The starting design is an 83-residue minibinder with four helices, modelled against a zinc-ribbon 15 domain-containing protein from Virgisporangium.

Target sequence, possibly a single domain of that protein: MILFGYRQSVKELARLMMQCRSCGMQGWQVVYRVLTWFTLFFIPVLPLWVSRKQQCGTCGITQKVSKEEADAMVAHAANAPRY

Starting binder: GDGPFSKKSAKAFLKTIKKMSEDEFKKAVEAVLKEAGAEEDEKDAEKKAEKIFSKVYKFAKKAAEKDDEEAFMEFIEAIIEEL

Folding the sequences together gives this model.
Amino acid sequence: MILFGYRQSVKELARLMMQCRSCGMQGWQVVYRVLTWFTLFFIPVLPLWVSRKQQCGTCGITQKVSKEEADAMVAHAANAPRY
Amino acid sequence: GDGPFSKKSAKAFLKTIKKMSEDEFKKAVEAVLKEAGAEEDEKDAEKKAEKIFSKVYKFAKKAAEKDDEEAFMEFIEAIIEEL
């Protein structure tokens, strides 16, 4: 008997201090991915698809973003000066 | 960085896949894809998953012959980066 199903995992990709498009406040915008996995015997073994999202740390709004938008934010975070 | 996918999980999966036919694996993945369902903007990723399960099965069988769970993990991580 084979037990199979799916589950999700979340990984933060980047965060940037910037103006929120929804609330207008400066604050952390956190970009993360939600990866849906096929599981066998509760073991995640095959990635099925990815949903990418941006959440505002100030107002809490969450918006779906494209792969290109997420990649751009990751690149900007990697080049941001450290204070 | 620890997602739900680990060396221990990969090892367990490789032992399991030795006992599965490709058709059994395909049917299980198809059942989960039908049940889980991607949102409309994720349909391309869902179609990619349907196309890659044969590659995953074949790679897993080859990795299992060599007890090379790290090669399988690297393969899966590459798939995630493309999603």
């Amino acid at each position: 008997m084979i037990l199979f199903g799916y589950r999700q995992s979340v990984k933060e990709l980047a965060r940037l201090m910037m103006q929120c498009r929804s609330c207008g406040m400066q604050g952390w915008q956190v970009v993360y991915r939600v990866l849906t996995w096929f599981t066998l015997f509760f073991i995640p073994v095959l990635p099925l698809w990815v949903s990418r999202k941006q959440q505002c740390g100030t107002c809490g709004i969450t918006q779906k973003v494209s792969k290109e938008e997420a990649d751009a934010m990751v690149a900007h975070a990697a080049n941001a000066p450290r204070y | 960085g620890d997602g739900p996918f680990s060396k221990k999980s990969a090892k367990a999966f490789l032992k399991t896949i030795k006992k599965m036919s490709e058709d059994e694996f395909k049917k299980a993945v198809e059942a989960v894809l039908k049940e889980a369902g991607a949102e409309e903007d994720e349909k391309d990723a869902e179609k990619k998953a349907e196309k890659i399960f044969s590659k995953v099965y074949k790679f897993a069988k080859k990795a299992a012959e060599k007890d090379d769970e790290e090669a399988f993990m690297e393969f899966i991580e590459a798939i995630i980066e493309e999603l």

Every structure and every effect on binding here comes from computational prediction, with nothing measured.

The binder lies across a largely hydrophobic set of target strands. Helix 1 meets the target's Leu40, Phe41 and Val45, while helix 2 covers its Phe4, Tyr6 and Phe38. Helix 3 runs past target Leu46, Leu48 and Trp49, and helix 4 rests on target Leu35, Trp37 and Pro47. All swaps are made in the binder, and each design is built from and compared with the current lead, initially this starting design.

## Design 1: positions 1 and 72

With serine in place of Gly1 and tyrosine in place of Phe72, predicted affinity rises. Position 1 has no stable target contact either way. In helix 4, Phe72 only grazes target Val45, whereas tyrosine's added hydroxyl can hydrogen-bond to that residue's backbone, and the bond appears. It is the likelier source of the gain, though neither swap is tested alone. Both carry forward into the current lead.

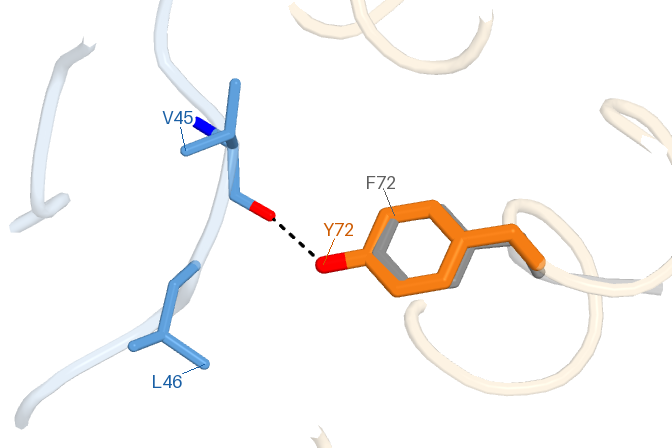
Tyrosine (orange) in place of Phe72 (gray), with target Val45 and Leu46 in blue. The close-ups each come from a single predicted structure, whose polar contacts are dashed; a bond that most other predictions lack is treated as absent in the text.

## Design 2: position 2

Proline in place of Asp2 leaves predicted binding about the same. In the N-terminal loop, aspartate forms a salt bridge with target Arg33 and touches target Leu35, while proline keeps neither contact. This charge pair apparently contributes little, and the current lead stands.

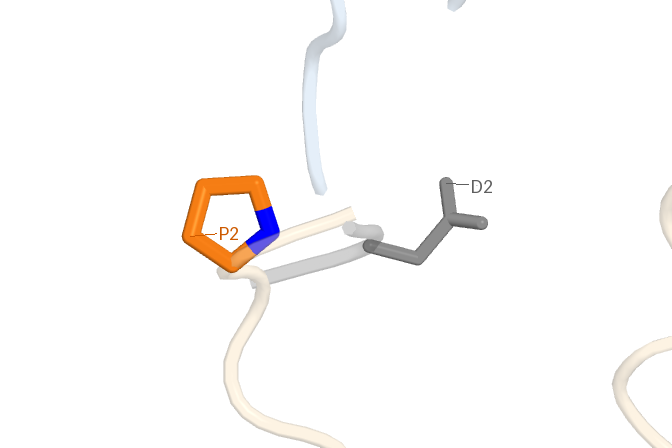
Proline in place of Asp2, with the old binder laid onto the new pose and no target residue near enough to draw.

## Design 3: position 83

Glutamine in place of Leu83 is predicted to strengthen binding. This final residue still lies against target Val50 and keeps its backbone hydrogen bond to target Arg52, but loses the one to target Lys67. The contacts do not explain the gain, although a polar side chain may suit a chain end better. Gln83 joins the current lead.

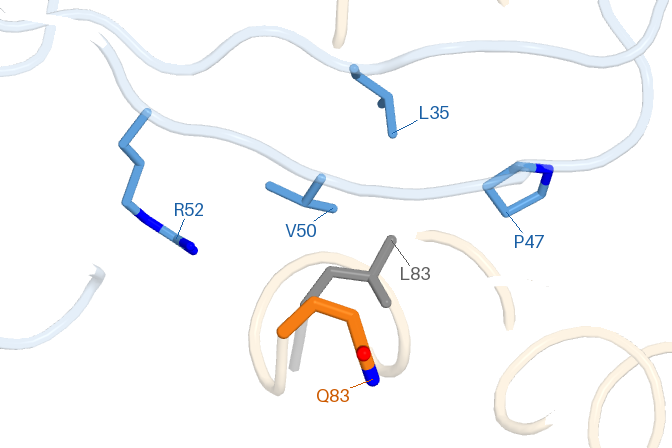
Glutamine in place of Leu83, near target Leu35, Pro47, Val50 and Arg52.

## Design 4: positions 13 and 72

The design with histidine in place of Phe13 and isoleucine in place of Tyr72 underperforms severely in silico. No reliable pose emerges, so its contacts cannot be read. In the current lead, Phe13 of helix 1 covers target Leu40 and Val45, a greasy patch that probably suits polar histidine poorly. Isoleucine also lacks the hydroxyl that Tyr72 offers to the target backbone. Either loss could be responsible.

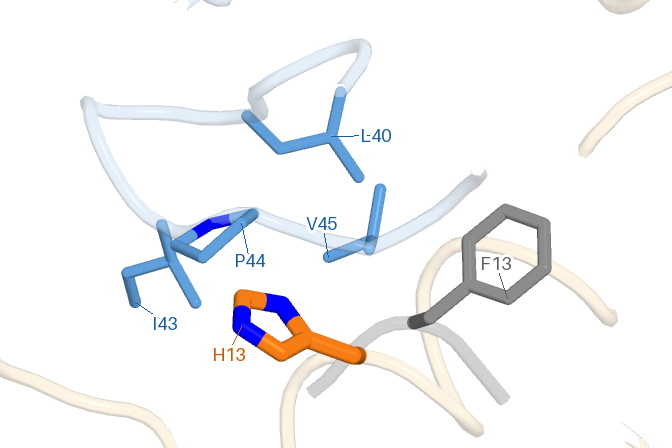
Histidine in place of Phe13, laid onto the earlier pose beside target Leu40, Ile43, Pro44 and Val45.

## Design 5: positions 4 and 76

Predicted affinity falls with leucine in place of Pro4 and valine in place of Ile76. The loop residue stays on target Arg7 but trades target Pro44 for Ser9. In helix 4, the shorter valine still reaches target Trp37 and Pro47. A floppier loop or looser packing may be the cost, and binder Phe25 also slips off target Phe38 and Leu46.

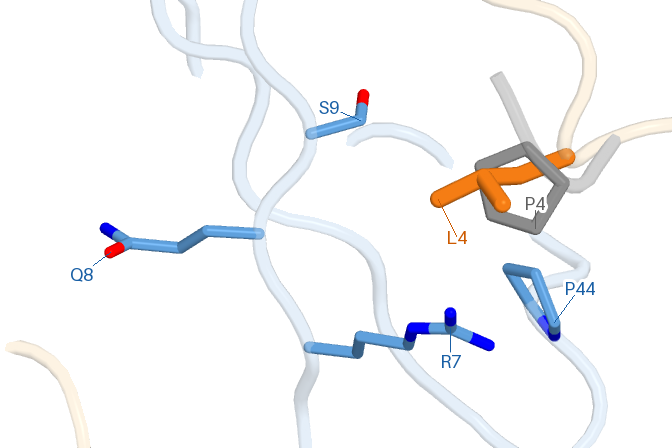
Leucine in place of Pro4, with target Arg7, Gln8, Ser9 and Pro44.

## Design 6: positions 13 and 81

With isoleucine in place of Phe13 and leucine in place of Glu81, the design is expected to be a much weaker binder. Ile13 keeps target Val45 but shifts from target Leu40 to Ile43, so it does not reproduce the ring's coverage. In helix 4, uncharged Leu81 gives up the glutamate's salt bridge to target Arg33. The two effects cannot be separated.

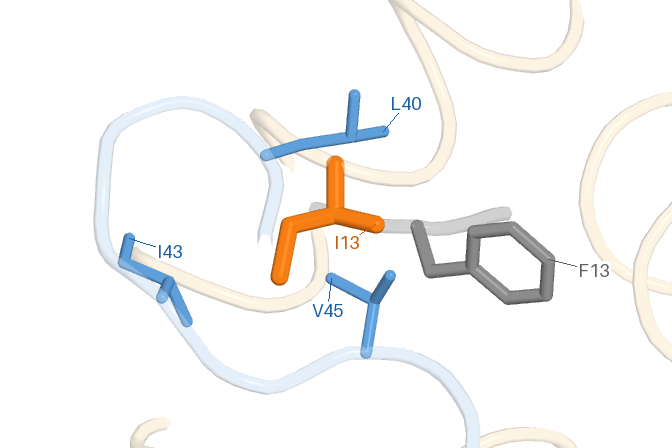
Isoleucine in place of Phe13, beside target Leu40, Ile43 and Val45.

## Design 7: positions 25 and 33

Histidine in place of Phe25, together with asparagine in place of Leu33, is predicted to weaken binding sharply. Both positions are in helix 2, where Phe25 rests on target Phe38 and Leu46, and Leu33 on target Leu48 and Trp49. Neither replacement holds a lasting contact, plausibly because these nonpolar surfaces offer polar side chains nothing in return for shedding water.

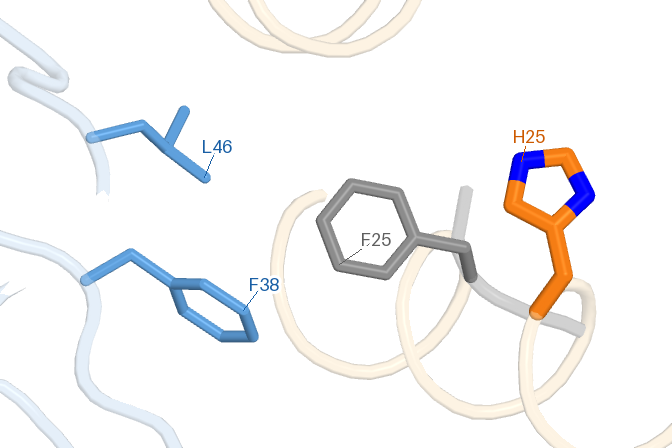
Histidine in place of Phe25, with target Phe38 and Leu46.

## Design 8: positions 9 and 52

Predicted affinity falls steeply with aspartate in place of Ser9 and tyrosine in place of Ile52. Ser9 in helix 1 only skims the target, whereas aspartate brings a charge against hydrophobic target Ile43. In helix 3, Ile52 sits on target Pro47, which the bulkier tyrosine merely brushes. Binder Ala49 loses its backbone hydrogen bond with target Leu48, suggesting that helix 3 is displaced.

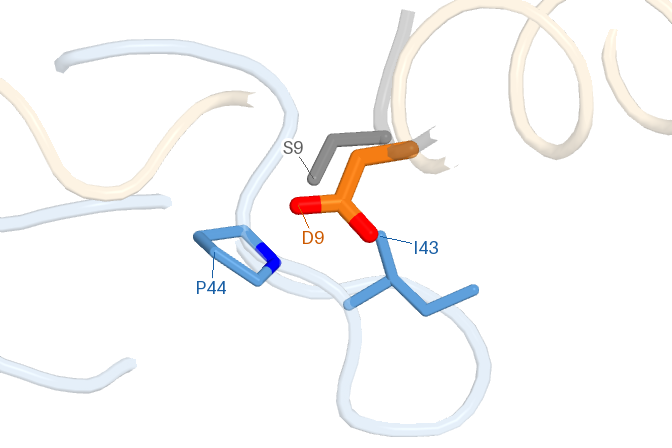
Aspartate in place of Ser9, next to target Ile43 and Pro44.

## Design 9: positions 9 and 42

Combining proline in place of Ser9 with histidine in place of Glu42 gives a design that underperforms badly in silico. Pro9 gains contact with target Ile43 but may strain helix 1. Glu42, in the loop before helix 3, lies against target Trp49 and forms a salt bridge with target Lys64. Histidine lacks the negative charge and keeps neither interaction.

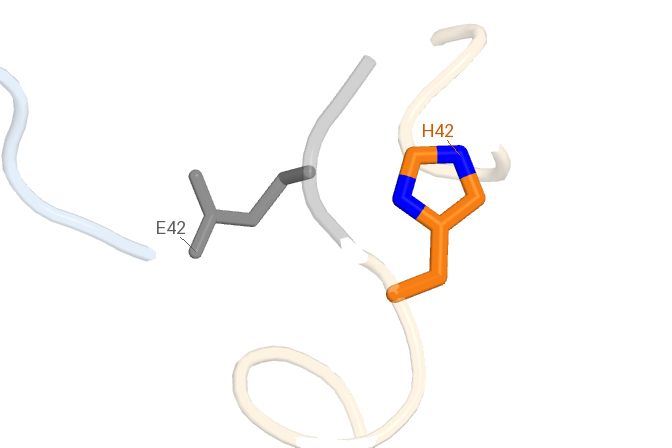
Histidine in place of Glu42, with the old binder laid onto the new pose and no target residue within drawing range.

## Design 10: positions 32 and 80

Alanine in place of Val32 and threonine in place of Ile80 are together predicted to weaken binding greatly. Val32 in helix 2 nestles among target Phe4, Gly5, Tyr6 and Phe38, of which alanine reaches only Phe38. Ile80 in helix 4 spans target Leu35, Trp37 and Pro47, of which threonine keeps only Leu35. Both smaller side chains seem to leave hydrophobic space unfilled.

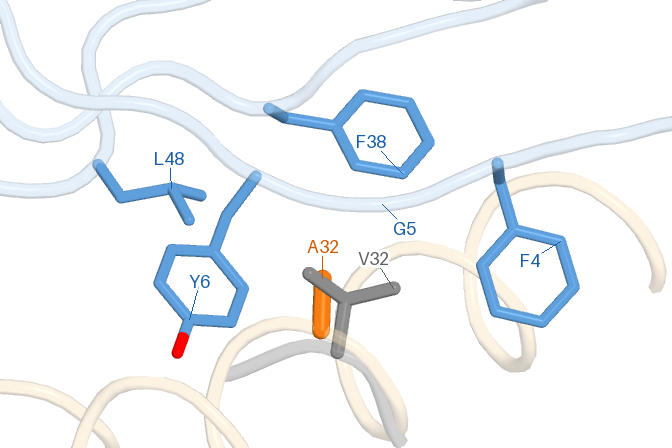
Alanine in place of Val32, among target Phe4, Gly5, Tyr6, Phe38 and Leu48.

## Design 11: positions 13 and 42

A design carrying tyrosine in place of Phe13 and glutamine in place of Glu42 is expected to be a far weaker binder. Tyr13 retains target Leu40 and Val45, but neutral Gln42 loses target Trp49 and the salt bridge to target Lys64. Alongside design 9, this suggests that the charge matters, although the added hydroxyl at position 13 may also cost something.

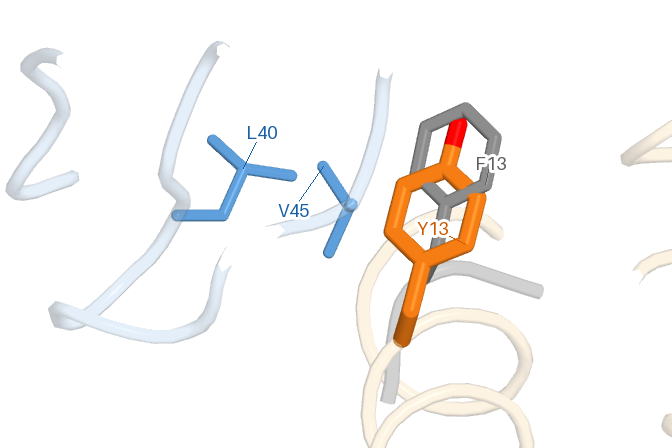
Tyrosine in place of Phe13, with target Leu40 and Val45.

## Design 12: positions 25 and 40

With lysine in place of Phe25 and glutamine in place of Glu40, predicted affinity falls a long way, and the binder cannot be placed with confidence. Lysine would bring a charge to the hydrophobic patch at target Phe38 and Leu46. Glu40, at the end of helix 2, hydrogen-bonds to target Tyr6 and touches target Gln8 and Trp49 in the current lead. Lysine looks the harsher swap, but that is chemical inference only.

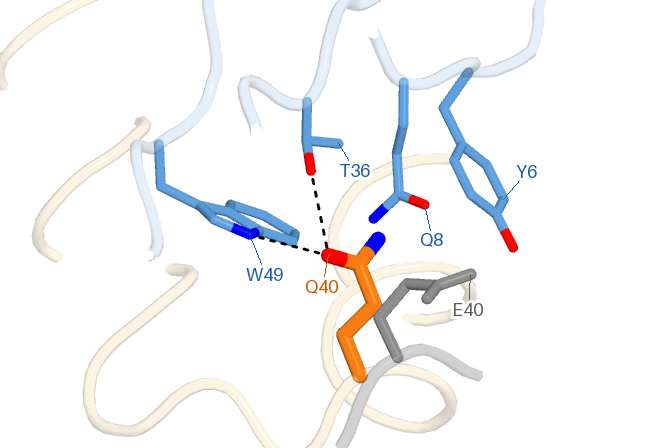
Glutamine in place of Glu40, with target Tyr6, Gln8, Thr36 and Trp49.

## Design 13: positions 2 and 33

The design with proline in place of Asp2 and valine in place of Leu33 outperforms the current lead in silico. Asp2 by now has only glancing contacts, whereas Pro2 settles against target Arg7. Val33 releases target Trp49 but, unlike asparagine earlier, stays on target Leu48, and nearby binder Val29 gains target Leu46. Proline alone made no clear difference in an earlier lead, which hints at a role for valine without isolating it. Both swaps carry forward.

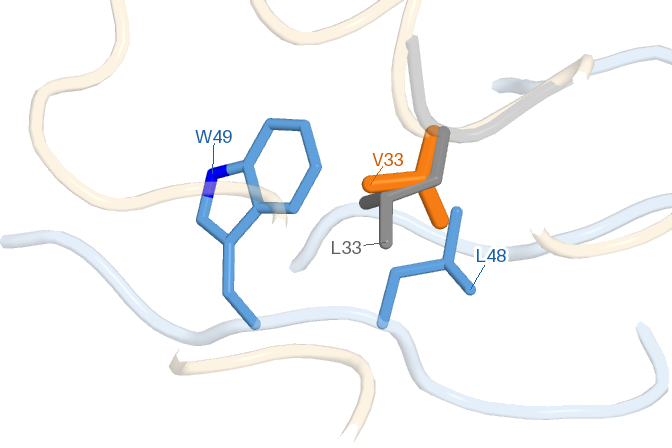
Valine in place of Leu33, beside target Leu48 and Trp49.

## Design 14: positions 5 and 16

Predicted affinity holds about level with methionine in place of Phe5 and isoleucine in place of Thr16. Met5 in the loop covers target Trp37 and Val45 as the ring did. Ile16 in helix 1 keeps target Leu40 and adds target Phe41. These hydrophobic alternatives appear to be tolerated, but neither is adopted.

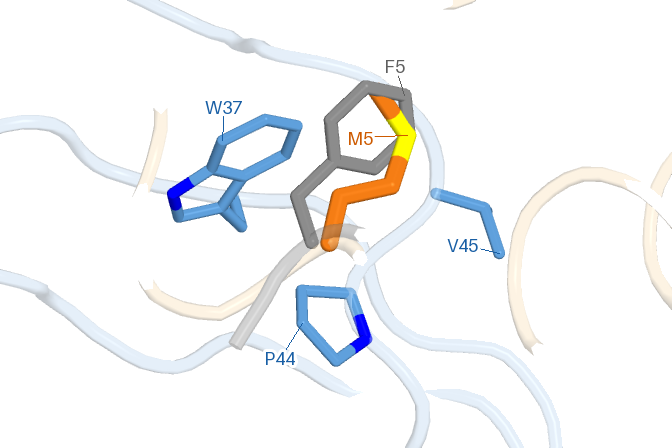
Methionine in place of Phe5, near target Trp37, Pro44 and Val45.

## Design 15: position 28

Isoleucine in place of Ala28 makes no appreciable difference in silico. The larger helix 2 side chain keeps target Phe4 and adds target Phe38, while binder Val32 loses target Phe4 and Tyr6. The gain and loss may cancel, and the current lead is unchanged.

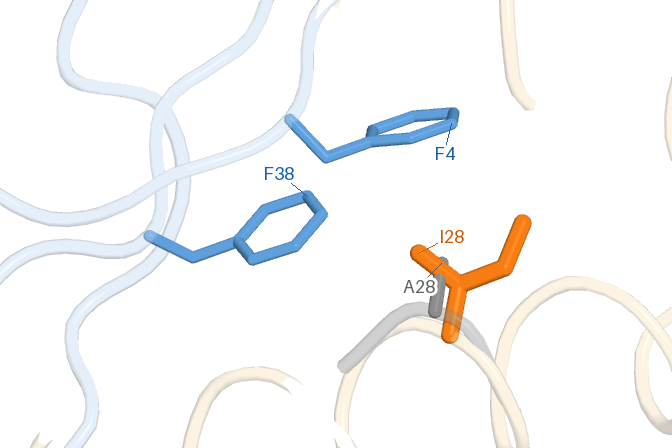
Isoleucine in place of Ala28, with target Phe4 and Phe38.

## Design 16: positions 3 and 45

Aspartate in place of Gly3, paired with lysine in place of Ala45, is predicted to weaken binding. Where glycine hardly meets the target, Asp3 gains a hydrogen bond to its Ser9, a salt bridge with its Arg33 and contact with its Trp37. Position 45 in helix 3 stays on target Trp49. These contacts do not explain the decline, which may reflect binder Val29 leaving target Leu46 and binder Glu40 leaving target Tyr6.

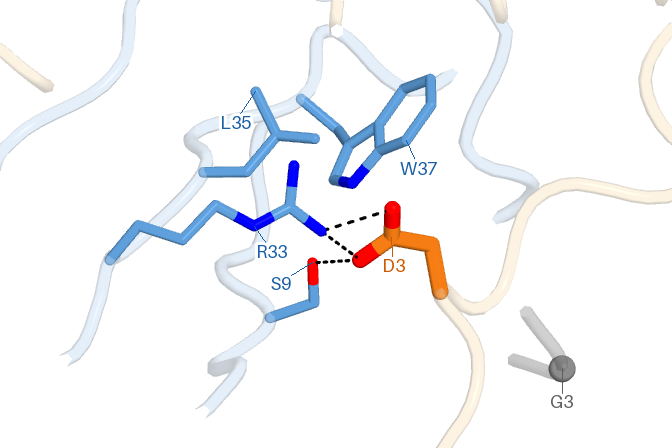
Aspartate in place of Gly3, with the old binder laid onto the new pose, near target Ser9, Arg33, Leu35 and Trp37.

## Design 17: positions 13 and 49

With tyrosine in place of Phe13 and valine in place of Ala49, the design underperforms in silico. Tyr13 holds target Val45 but this time loses target Leu40. Val49 touches target Leu48 and Trp49, yet alanine's backbone-to-backbone hydrogen bond with Leu48 disappears. The branched side chain may prop helix 3 away from the strand.

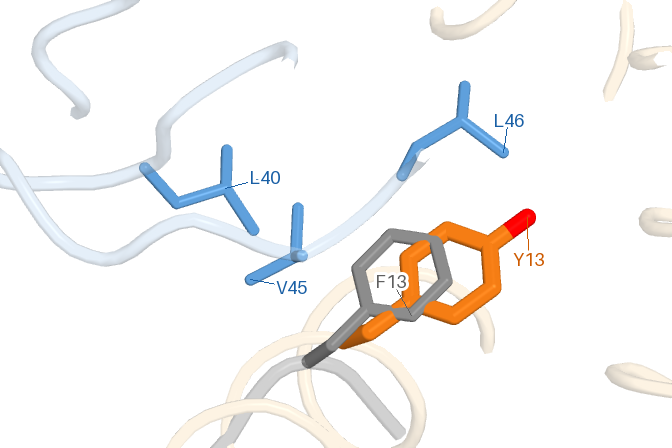
Tyrosine in place of Phe13, beside target Leu40, Val45 and Leu46.

## Design 18: positions 28 and 49

Serine in place of Ala28 and isoleucine in place of Ala49 give what is expected to be a weaker binder. Ser28 keeps target Phe4 and adds target Phe38. Ile49 still touches target Leu48 but, like valine, loses the backbone hydrogen bond. The repetition supports the idea that position 49 needs to be small, though neither design isolates it.

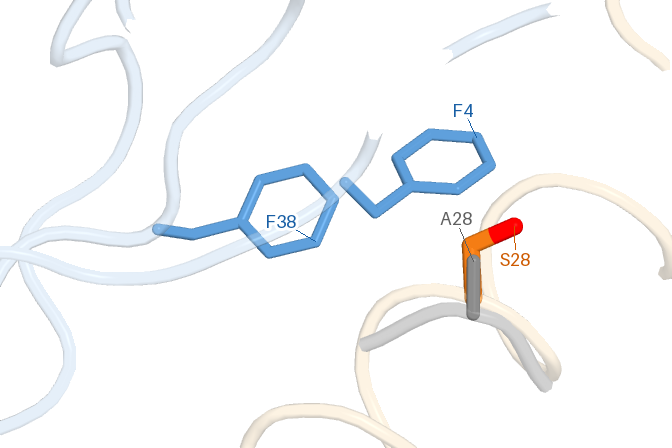
Serine in place of Ala28, next to target Phe4 and Phe38.

## Design 19: positions 48 and 81

Predicted affinity falls with glutamate in place of Lys48 and proline in place of Glu81. Lysine's long side chain in helix 3 lies against target Trp49, which glutamate scarcely reaches. Glu81 has no stable contact in the current lead, while Pro81 gains a backbone hydrogen bond to target Arg33 and meets target Val50. However, binder Gln83 comes off that valine, and proline may distort the end of helix 4.

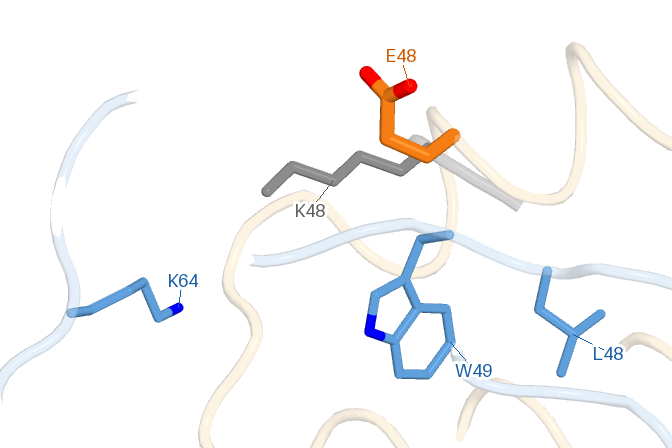
Glutamate in place of binder Lys48, with target Leu48, Trp49 and Lys64.

## The final design and what the target favors

Design 13 is the best overall, with a confidently modelled interface and far stronger predicted binding than the start. It carries Ser1, Pro2, Val33, Tyr72 and Gln83.

Final binder: SPGPFSKKSAKAFLKTIKKMSEDEFKKAVEAVVKEAGAEEDEKDAEKKAEKIFSKVYKFAKKAAEKDDEEAYMEFIEAIIEEQ

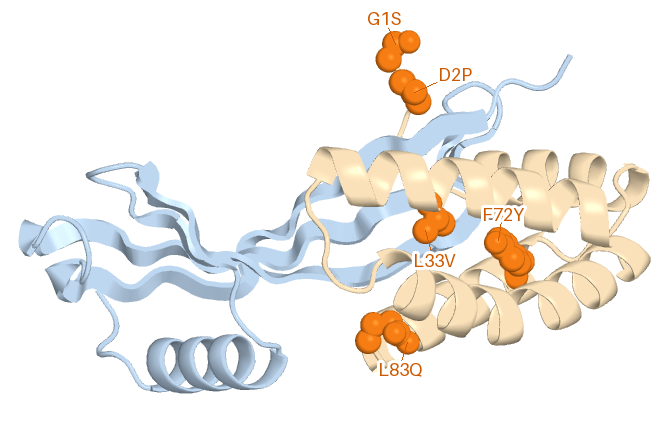
The final complex, with the target in pale blue, the binder in pale orange and side chains that differ from the start as orange spheres.

The predictions favor a closely fitted hydrophobic face, though most swaps come in pairs, so preferences at single positions are inferences. Phenylalanine is preferred at binder position 13, over target Leu40 and Val45, and at position 25, over target Phe38 and Leu46. Branched aliphatic side chains suit binder positions 32, 33, 52, 76 and 80, and a small alanine at 49 appears to let the backbones meet.

Around that face, the favored polar contacts run from binder Tyr72 to the backbone of target Val45, from binder Glu40 to target Tyr6, and from binder Glu42 to target Lys64. Glutamine is preferred to leucine at the binder's C-terminus, while positions 5, 16 and 28 accept other hydrophobic residues without gain. The predictions argue against polar or charged groups on the hydrophobic patches, smaller residues at 32 and 80, extra bulk at 49 or 52, and loss of the negative charge at 42.